# Mutating a nanobody against 6-carboxy-5,6,7,8-tetrahydropterin synthase

The target, bacterial 6-carboxy-5,6,7,8-tetrahydropterin synthase: MAGTQVMRKVKVEGGYLNFSSAHFITYSGKCERLHGHNYGVLVEVEGELGSDGLVFDFTILKKRTKEICQQLDHRFLLPVRNPHLELTRSSDGWEVRFRERRYVFPHSDVVELPIENSTSELLAQYICEKLCQVLEEYPTAGLRSIMVGVEEAPTQMAFYRQELHL

The starting nanobody, numbered sequentially along its chain: EVQLVESGGGLVQPGGSLRLSCAASGFTLSYFDMSWVRQAPGKGLEWVSYITGFRGETNYADSVKGRFTISRDNSKNTLYLQMNSLRAEDTASYYCAREDPLTNLLDVWGQGTLVTVSS

Folding the sequences together gives this model.
């Protein structure tokens, strides 16, 4: 029988964990018109208590999550792995085409995301994976999982959970 | 301490094969985008290959496509570069490097391992 571990959860959420971005998704041979959302972000970590009685420092979790959100904020979310968009990078910026529609964005208005579509599900995965990366510089020995929720509208939240192998 | 240590370099004949290893410590290798970069004697740095964090998607410089394979073993926290059909122009010091997740610049480098391809 495997040993029993007492697992605890810590969650950060609220109005300061957000980003406002423009996007569109492709589906069923179509592409949405350009629009945006005020995305809400929730992060939950689960793990064992450290010697100080903490699973993980709230201040670090808030700070690092906010930094990731800030990279997305006030940007067009460009899904560079999307197979249905024609994406062209030039000295002037990005050109994005879908059939007869053409968009041109300055480089500074775009965040390039290594995802296939800018759905809430894939944004949650992206943010979660970035958070796993940036938290590696902190003591995380007892941390077992990180879950990120992305809410594109009230009552519409998608989640992604990454188990940690520390 | 975050470290990368390469090994497996050496002298090999044209057409031969070699496998480089890069042992990572102090971080979870599979979470990060990892690259192989090489430097031929007297030349600048040339990017060779990368593997993405999590998904493990790979990409290669045109000069090595079809001959080199990047891979990783998560249980050993080790990155590999399998080099087949080696040519004289592959002679270089080979480095593994980790991409910083916020800047996308290569921030942690190994010491390098020398590969010499000659008759």
């Amino acid at each position: 029988m495997a040993g029993t571990q007492v697992m605890r959860k810590v969650k950060v959420e609220g109005g300061y964990l957000n980003f406002s971005s423009a996007h569109f998704i492709t589906y069923s041979g179509k592409c949405e018109r350009l629009h945006g959302h005020n995305y809400g972000v929730l992060v939950e970590v689960e793990g064992e208590l450290g010697s100080d009685g903490l699973v993980f420092d709230f201040t670090i979790l808030k700070k690092r999550t906010k930094e990731i959100c800030q990279q997305l904020d006030h940007r067009f979310l460009l899904p560079v792995r999307n197979p249905h968009l024609e994406l062209t990078r030039s000295s002037d910026g990005w050109e994005v085409r879908f059939r007869e529609r053409r968009y041109v964005f300055p480089h500074s208005d775009v965040v390039e995301l290594p995802i296939e579509n800018s759905t809430s599900e894939l944004l949650a995965q992206y943010i979660c994976e970035k958070l796993c990366q940036v938290l590696e510089e902190y003591p995380t020995a007892g941390l077992r999982s990180i879950m990120v929720g992305v809410e594109e509208a009230p009552t519409q939240m998608a989640f992604y959970r990454q188990e940690l192998h520390l | 301490e975050v470290q990368l240590v390469e090994s497996g370099g050496g002298l090999v004949q044209p057409g031969g094969s070699l496998r480089l290893s890069c042992a990572a410590s102090g971080f979870t290798l599979s979470y990060f985008d990892m690259s192989w970069v090489r430097q031929a004697p007297g030349k600048g740095l040339e990017w060779v290959s990368y593997i993405t964090g999590f998904r493990g998607e790979t990409n290669y410089a045109d000069s090595v496509k079809g001959r080199f394979t990047i891979s990783r073993d998560n249980s050993k926290n080790t990155l590999y570069l399998q080099m087949n059909s080696l040519r004289a122009e592959d002679t270089a010091s080979y480095y593994c490097a980790r991409e910083d997740p916020l800047t996308n610049l290569l921030d942690v480098w190994g010491q390098g391992t020398l590969v010499t391809v000659s008759s």

All structures and binding effects described here are computed predictions, and none has been measured.

## The CDR2 and CDR3 loops

What do F54Y and R55A do in CDR2?

Prediction: Binding is greatly reduced, and the candidate cannot be placed reliably on the target. In the parent sequence, Phe54 rests against the target's Glu129, Cys132 and Gln162, while Arg55 forms a salt bridge with target Glu116. Tyrosine adds a hydroxyl that may not fit, and alanine cannot make the bridge. Either could be responsible.

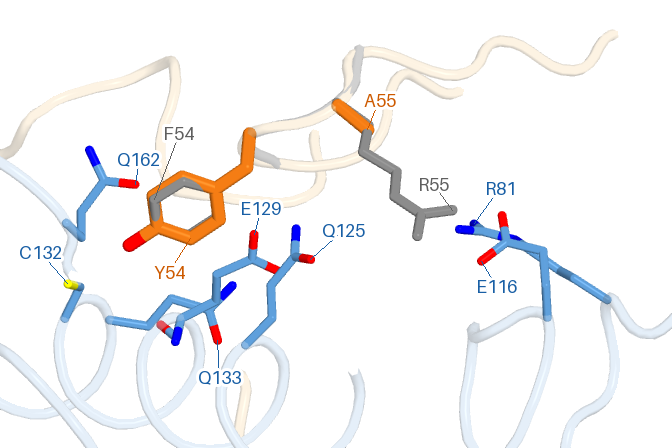
F54Y and R55A overlaid on the parent's pose near target Glu116, Glu129, Cys132 and Gln162, with old side chains gray, new ones orange and target residues blue. Throughout, dashed lines are the polar contacts of just the one model drawn; the text follows the consensus of the predictions, so the two can differ.

How does R55Q fare with P101I in CDR3?

Prediction: Computed binding goes down sharply, with no dependable binding mode. The parent's Pro101 lies against target Gln133 and hydrogen bonds to target Lys130 through its backbone. Isoleucine lacks the ring that may hold this loop in shape, and glutamine gives up the charge at 55.

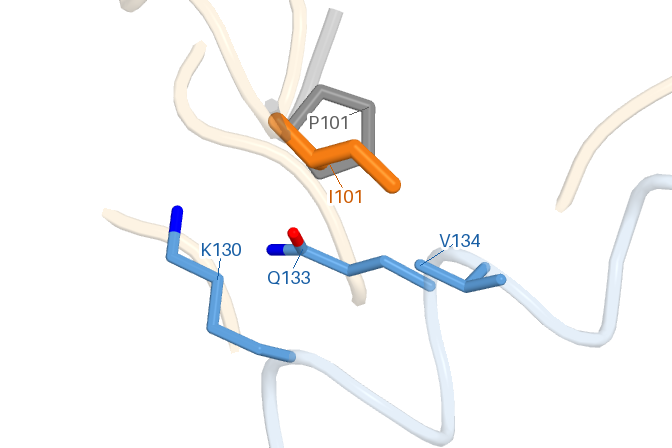
P101I beside target Lys130, Gln133 and Val134.

What about F54R with P101Y?

Prediction: The pair is very damaging and leaves the nanobody's position uncertain. Arginine might seem a partner for target Glu129, but it replaces a flat, nonpolar contact surface, while tyrosine needs much more room than proline.

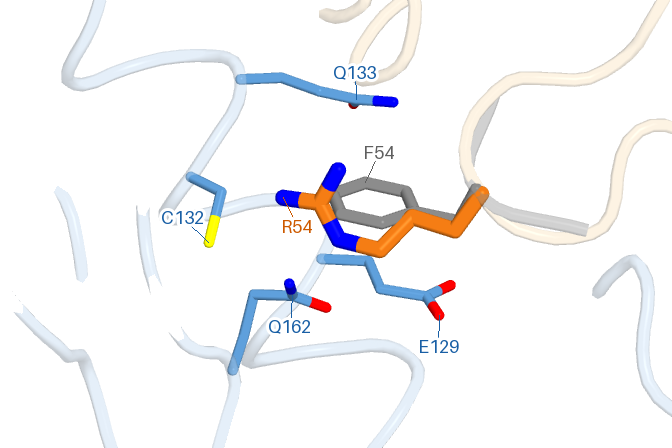
F54R overlaid on the parent's pose near target Glu129, Cys132 and Gln162.

What happens when CDR3 takes P101D and L102H?

Prediction: The candidate binds far more weakly, and no convincing complex emerges. The parent's Leu102 touches target Val134 and makes a backbone hydrogen bond to target Gln71. Both replacements are more polar, which plausibly suits the surface around the valine poorly.

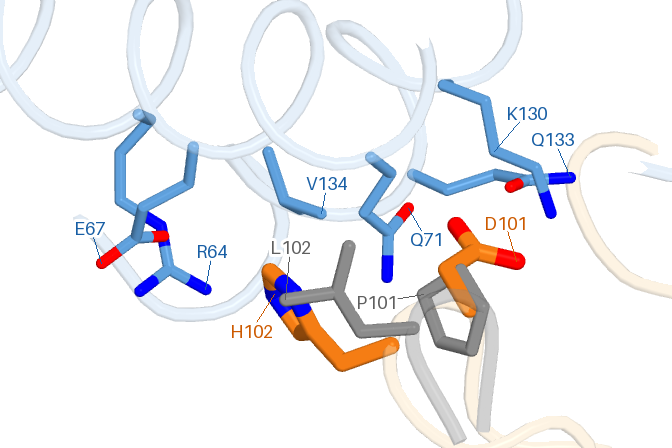
P101D and L102H overlaid on the parent's pose near target Gln71, Lys130 and Val134.

## CDR1 and the area around target Arg81

What is the effect of S30G and F32M in CDR1?

Prediction: Binding is improved. Position 30 has no lasting target contact as serine or glycine. Phe32 lies against target Gln133 and Glu136, whereas Met32 keeps only Gln133, and the nanobody's Tyr31 loses touch with target Cys132. Lost contacts do not explain a gain, though a flexible methionine or glycine may let the loop settle more comfortably. Both mutations join the parent sequence.

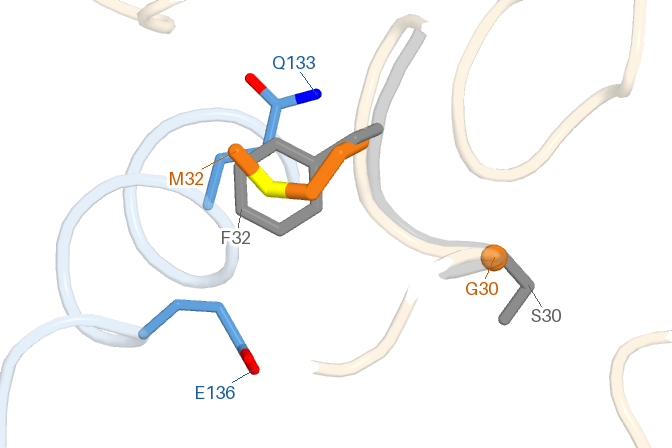
S30G and F32M with target Gln133 and Glu136.

How does the nanobody respond to R55H and N104G?

Prediction: Binding is essentially unchanged, so the parent stays. Arg55 pairs with target Glu116 but also sits near the like-charged target Arg81. His55 gives up both, instead hydrogen bonding to target Gln125 and Glu129 and resting against the latter. This looks like an even trade, suggesting the salt bridge is replaceable. Position 104 makes no persistent contact either way.

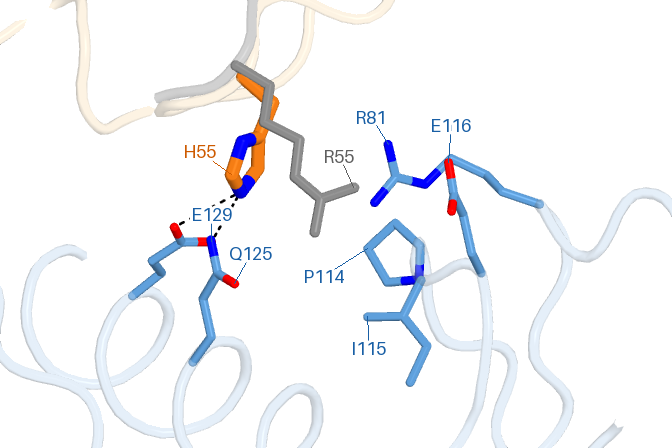
R55H among target Arg81, Glu116, Gln125 and Glu129.

What do Y31F and F54L do together?

Prediction: Computed binding goes down. Like Tyr31, Phe31 hydrogen bonds to target Gln133 through its backbone and touches target Glu136 and Leu164, and it also reaches Leu166. Leu54 keeps the same neighbors as Phe54, while the nanobody's Glu57 loses some contact with target Arg81. With so much preserved, the cause is unclear, but the missing hydroxyl at 31 or ring at 54 may matter.

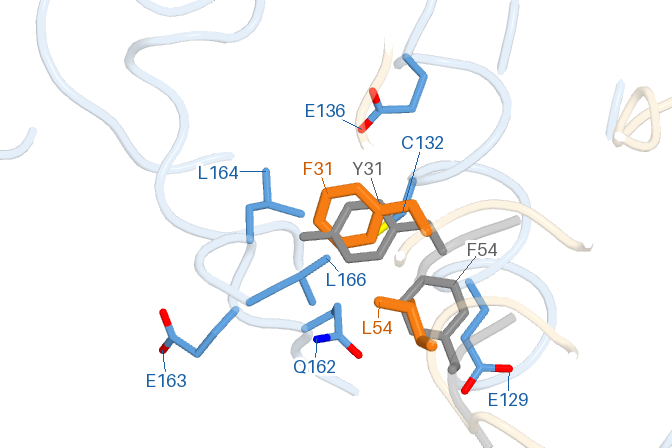
Y31F and F54L with target Glu129, Cys132, Glu136, Gln162, Leu164 and Leu166.

Where do F27L and E57K lead?

Prediction: Binding is greatly reduced. Position 27 only grazes target Glu136 before and after. Glu57, however, forms a salt bridge with target Arg81, and Lys57 puts a positive charge beside that same arginine. Turning attraction into repulsion is the likelier cause, although F27L may contribute.

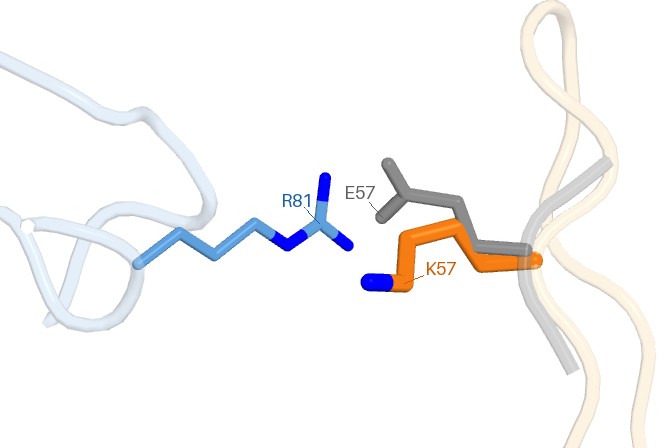
E57K next to target Arg81.

What comes of T52S in CDR2 and E99K in CDR3?

Prediction: The candidate binds more tightly. Thr52 brushes target Arg81, while Ser52 has no regular contact, and neither does glutamate or lysine at 99. The contacts leave the gain unexplained, though loop shape or a more positive overall charge could play a part. Both mutations are carried into the parent sequence.

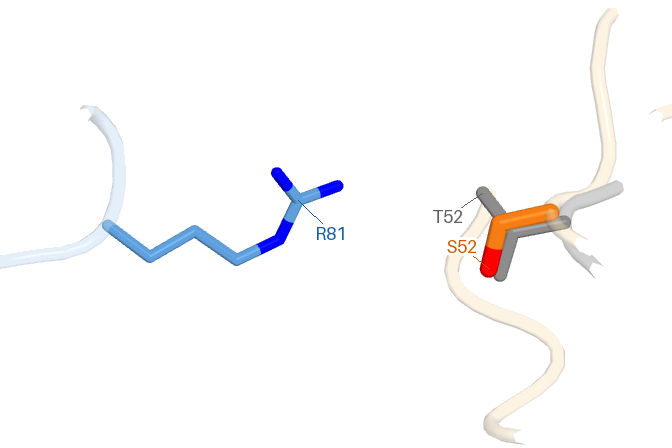
T52S near target Arg81.

## Along the target helix from Glu129 to Glu136

How do Y31W and P101W fare?

Prediction: They are highly damaging, and the model finds no trustworthy fit. The parent's Tyr31 lies against target Glu136 and Leu164, and its Pro101 against target Gln133 and Val134. Tryptophan may be too bulky at either site.

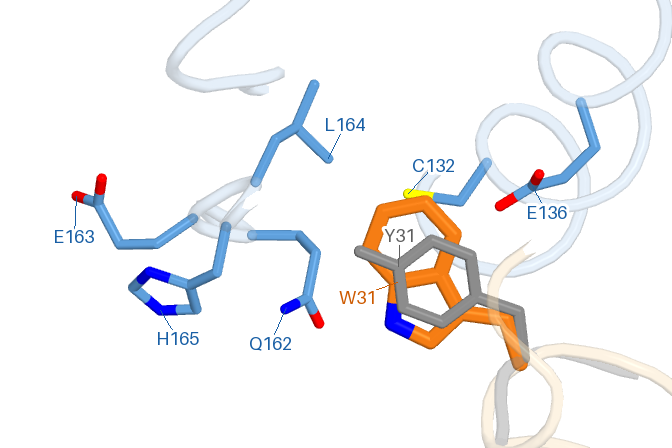
Y31W near target Cys132, Glu136, Leu164 and His165.

What follows from T28D and P101G?

Prediction: Computed binding drops steeply, leaving the arrangement of the complex in doubt. Thr28 hydrogen bonds to target Glu136 through both side chain and backbone, so aspartate would bring one negative charge up to another. Glycine at 101 removes both proline's contact surface and its stiffness.

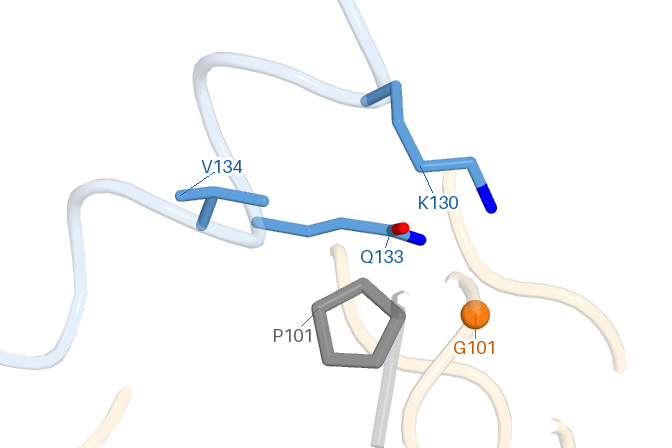
P101G overlaid on the parent's pose beside target Lys130, Gln133 and Val134.

What if the mutations are D33S and F54I?

Prediction: Binding is far weaker, with no reliable placement. The parent's Asp33 only skims target Gln133, so suspicion falls more on position 54. Isoleucine is nonpolar, but its branched shape may not cover target Cys132 and its neighbors as a flat ring does.

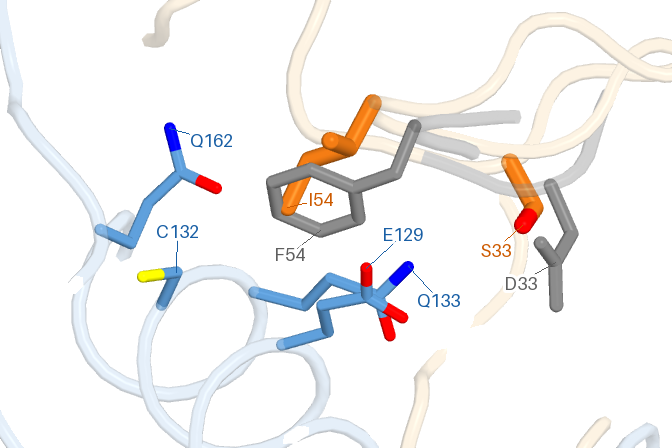
D33S and F54I with target Glu129, Cys132, Gln133 and Gln162.

How does R55L combine with L102Y?

Prediction: Binding is heavily reduced, and the docking becomes uncertain. Leucine at 55 can make neither arginine's salt bridge nor histidine's hydrogen bonds. The parent's Leu102 nestles against target Glu67 and Val134, where a larger, rigid tyrosine may not fit.

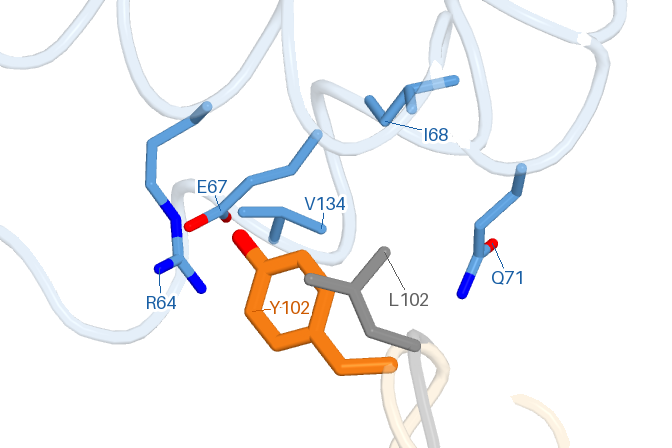
L102Y overlaid on the parent's pose near target Glu67, Gln71 and Val134.

## The aromatic side chains of CDR1 and CDR2

What do F27H and Y31R bring to CDR1?

Prediction: Computed binding goes down. Arg31 keeps the backbone bond to target Gln133 and the contact with target Leu164, and gains a salt bridge to target Glu136. His27, like Phe27, hardly meets the target. The new charge pair may not repay the loss of tyrosine's ring, or Phe27 may be needed to support the loop.

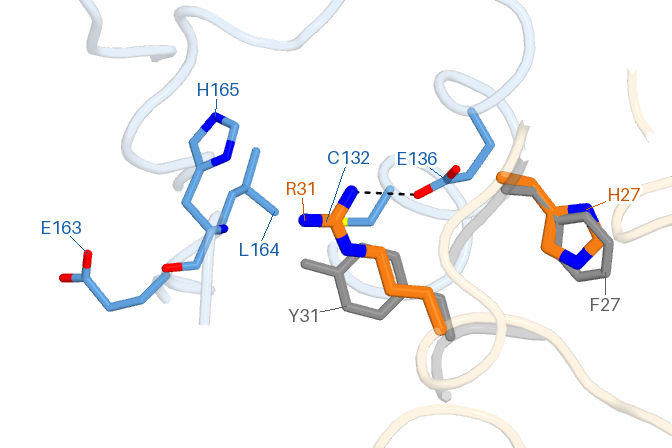
F27H and Y31R near target Glu136, Leu164 and His165.

What happens when F54R is paired with P101G?

Prediction: The combination is severely damaging and yields no credible complex. It removes both rings that the parent sets against the target helix, near Cys132 and Val134. Each mutation has also appeared in another unfavorable pair, but neither is tested alone.

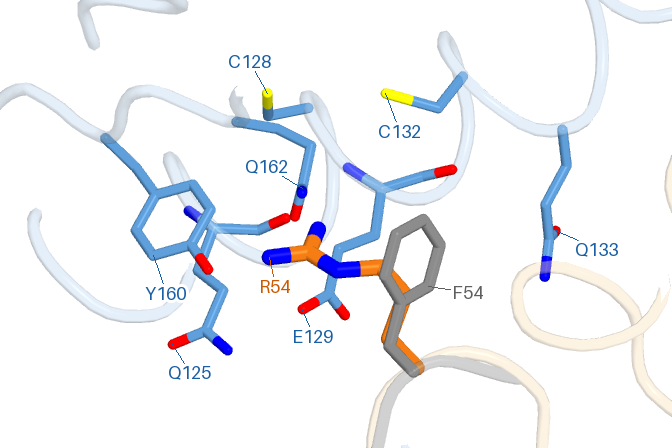
F54R overlaid on the parent's pose near target Glu129, Cys132, Tyr160 and Gln162.

And F27G with Y31Q?

Prediction: The candidate binds much more weakly. Gln31 retains the backbone bond to target Gln133 and hydrogen bonds to target Glu136, but no longer covers target Leu164. The nanobody's Met32 also loses contact with Gln133, while its Asp33 gains a hydrogen bond there. Polar bonds seem a poor exchange for close packing here, and Gly27, still only grazing Glu136, may loosen the loop.

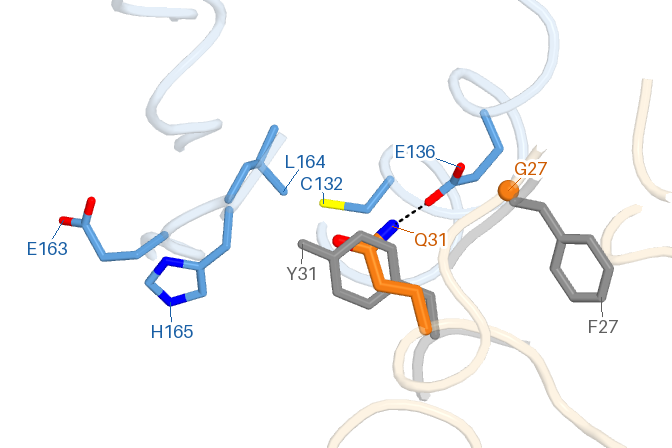
F27G and Y31Q near target Cys132, Glu136 and Leu164.

What is the result of F27L with L102K?

Prediction: Binding is sharply reduced, and no binding mode stands out. Lysine at 102 could in principle pair with target Glu67, but it would bring a charge to the spot where leucine meets target Val134. Phe27 has little target contact to lose, so any cost there is probably indirect.

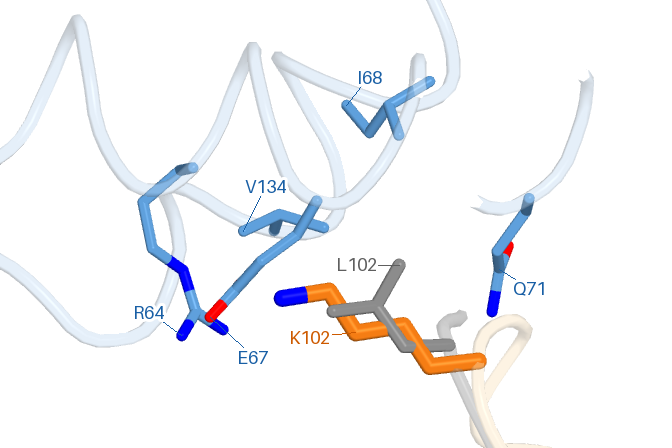
L102K overlaid on the parent's pose near target Arg64, Glu67, Gln71 and Val134.

How do F54K and R55Y play out in CDR2?

Prediction: Computed binding falls a long way. Lys54 forms a salt bridge with target Glu129 and a hydrogen bond to target Tyr160, but abandons phenylalanine's packing against Glu129, Cys132 and Gln162. Tyr55 trades the bridge to target Glu116 for hydrogen bonds to target Gln125 and Glu129, much as the tolerated histidine does. That points to losing Phe54 as the likelier cost.

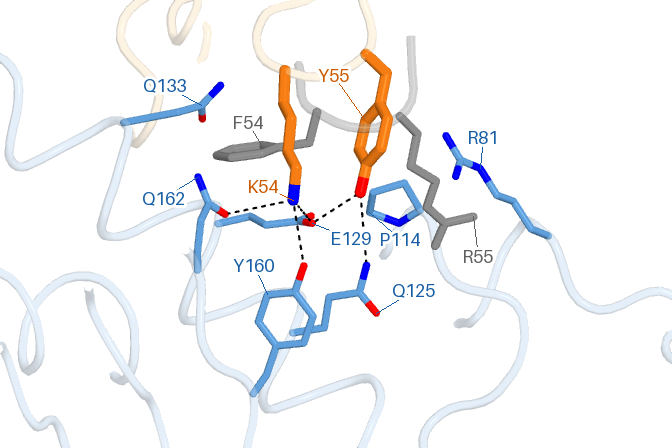
F54K and R55Y with target Gln125, Glu129, Tyr160 and Gln162.

## What this target wants from a binder

The best design carries S30G, F32M, T52S and E99K. It has a confidently modelled interface and is predicted to bind much more tightly than the starting nanobody.

Its sequence: EVQLVESGGGLVQPGGSLRLSCAASGFTLGYMDMSWVRQAPGKGLEWVSYISGFRGETNYADSVKGRFTISRDNSKNTLYLQMNSLRAEDTASYYCARKDPLTNLLDVWGQGTLVTVSS

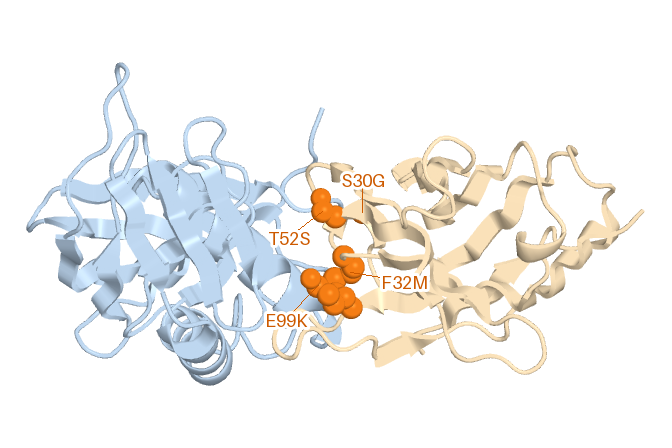
The final complex, with the target pale blue, the nanobody pale orange and the side chains that differ from the start as orange spheres.

Because mutations come in pairs, each position's preference is an inference. The predictions favor keeping the nanobody residues that line the target helix from Glu129 to Glu136. These are Thr28 as a hydrogen-bond partner for Glu136, Tyr31 as a ring over Glu136 and Leu164, Phe54 as a nonpolar ring over Cys132, and compact Pro101 and Leu102 around Val134. Every candidate that alters one of them has weaker predicted binding.

In CDR2, the predictions favor an acidic residue at 57 facing target Arg81, and a polar partner such as arginine or histidine at 55. The gains come from pairs of mutations around this core: Gly30 with Met32, and Ser52 with Lys99.

The predictions argue against placing like charges together, crowding or loosening the CDR3 tip, and replacing Phe27 merely because it has little target contact. They also disfavor swapping the rings at 31 and 54 for charged or polar side chains, even when a new salt bridge results.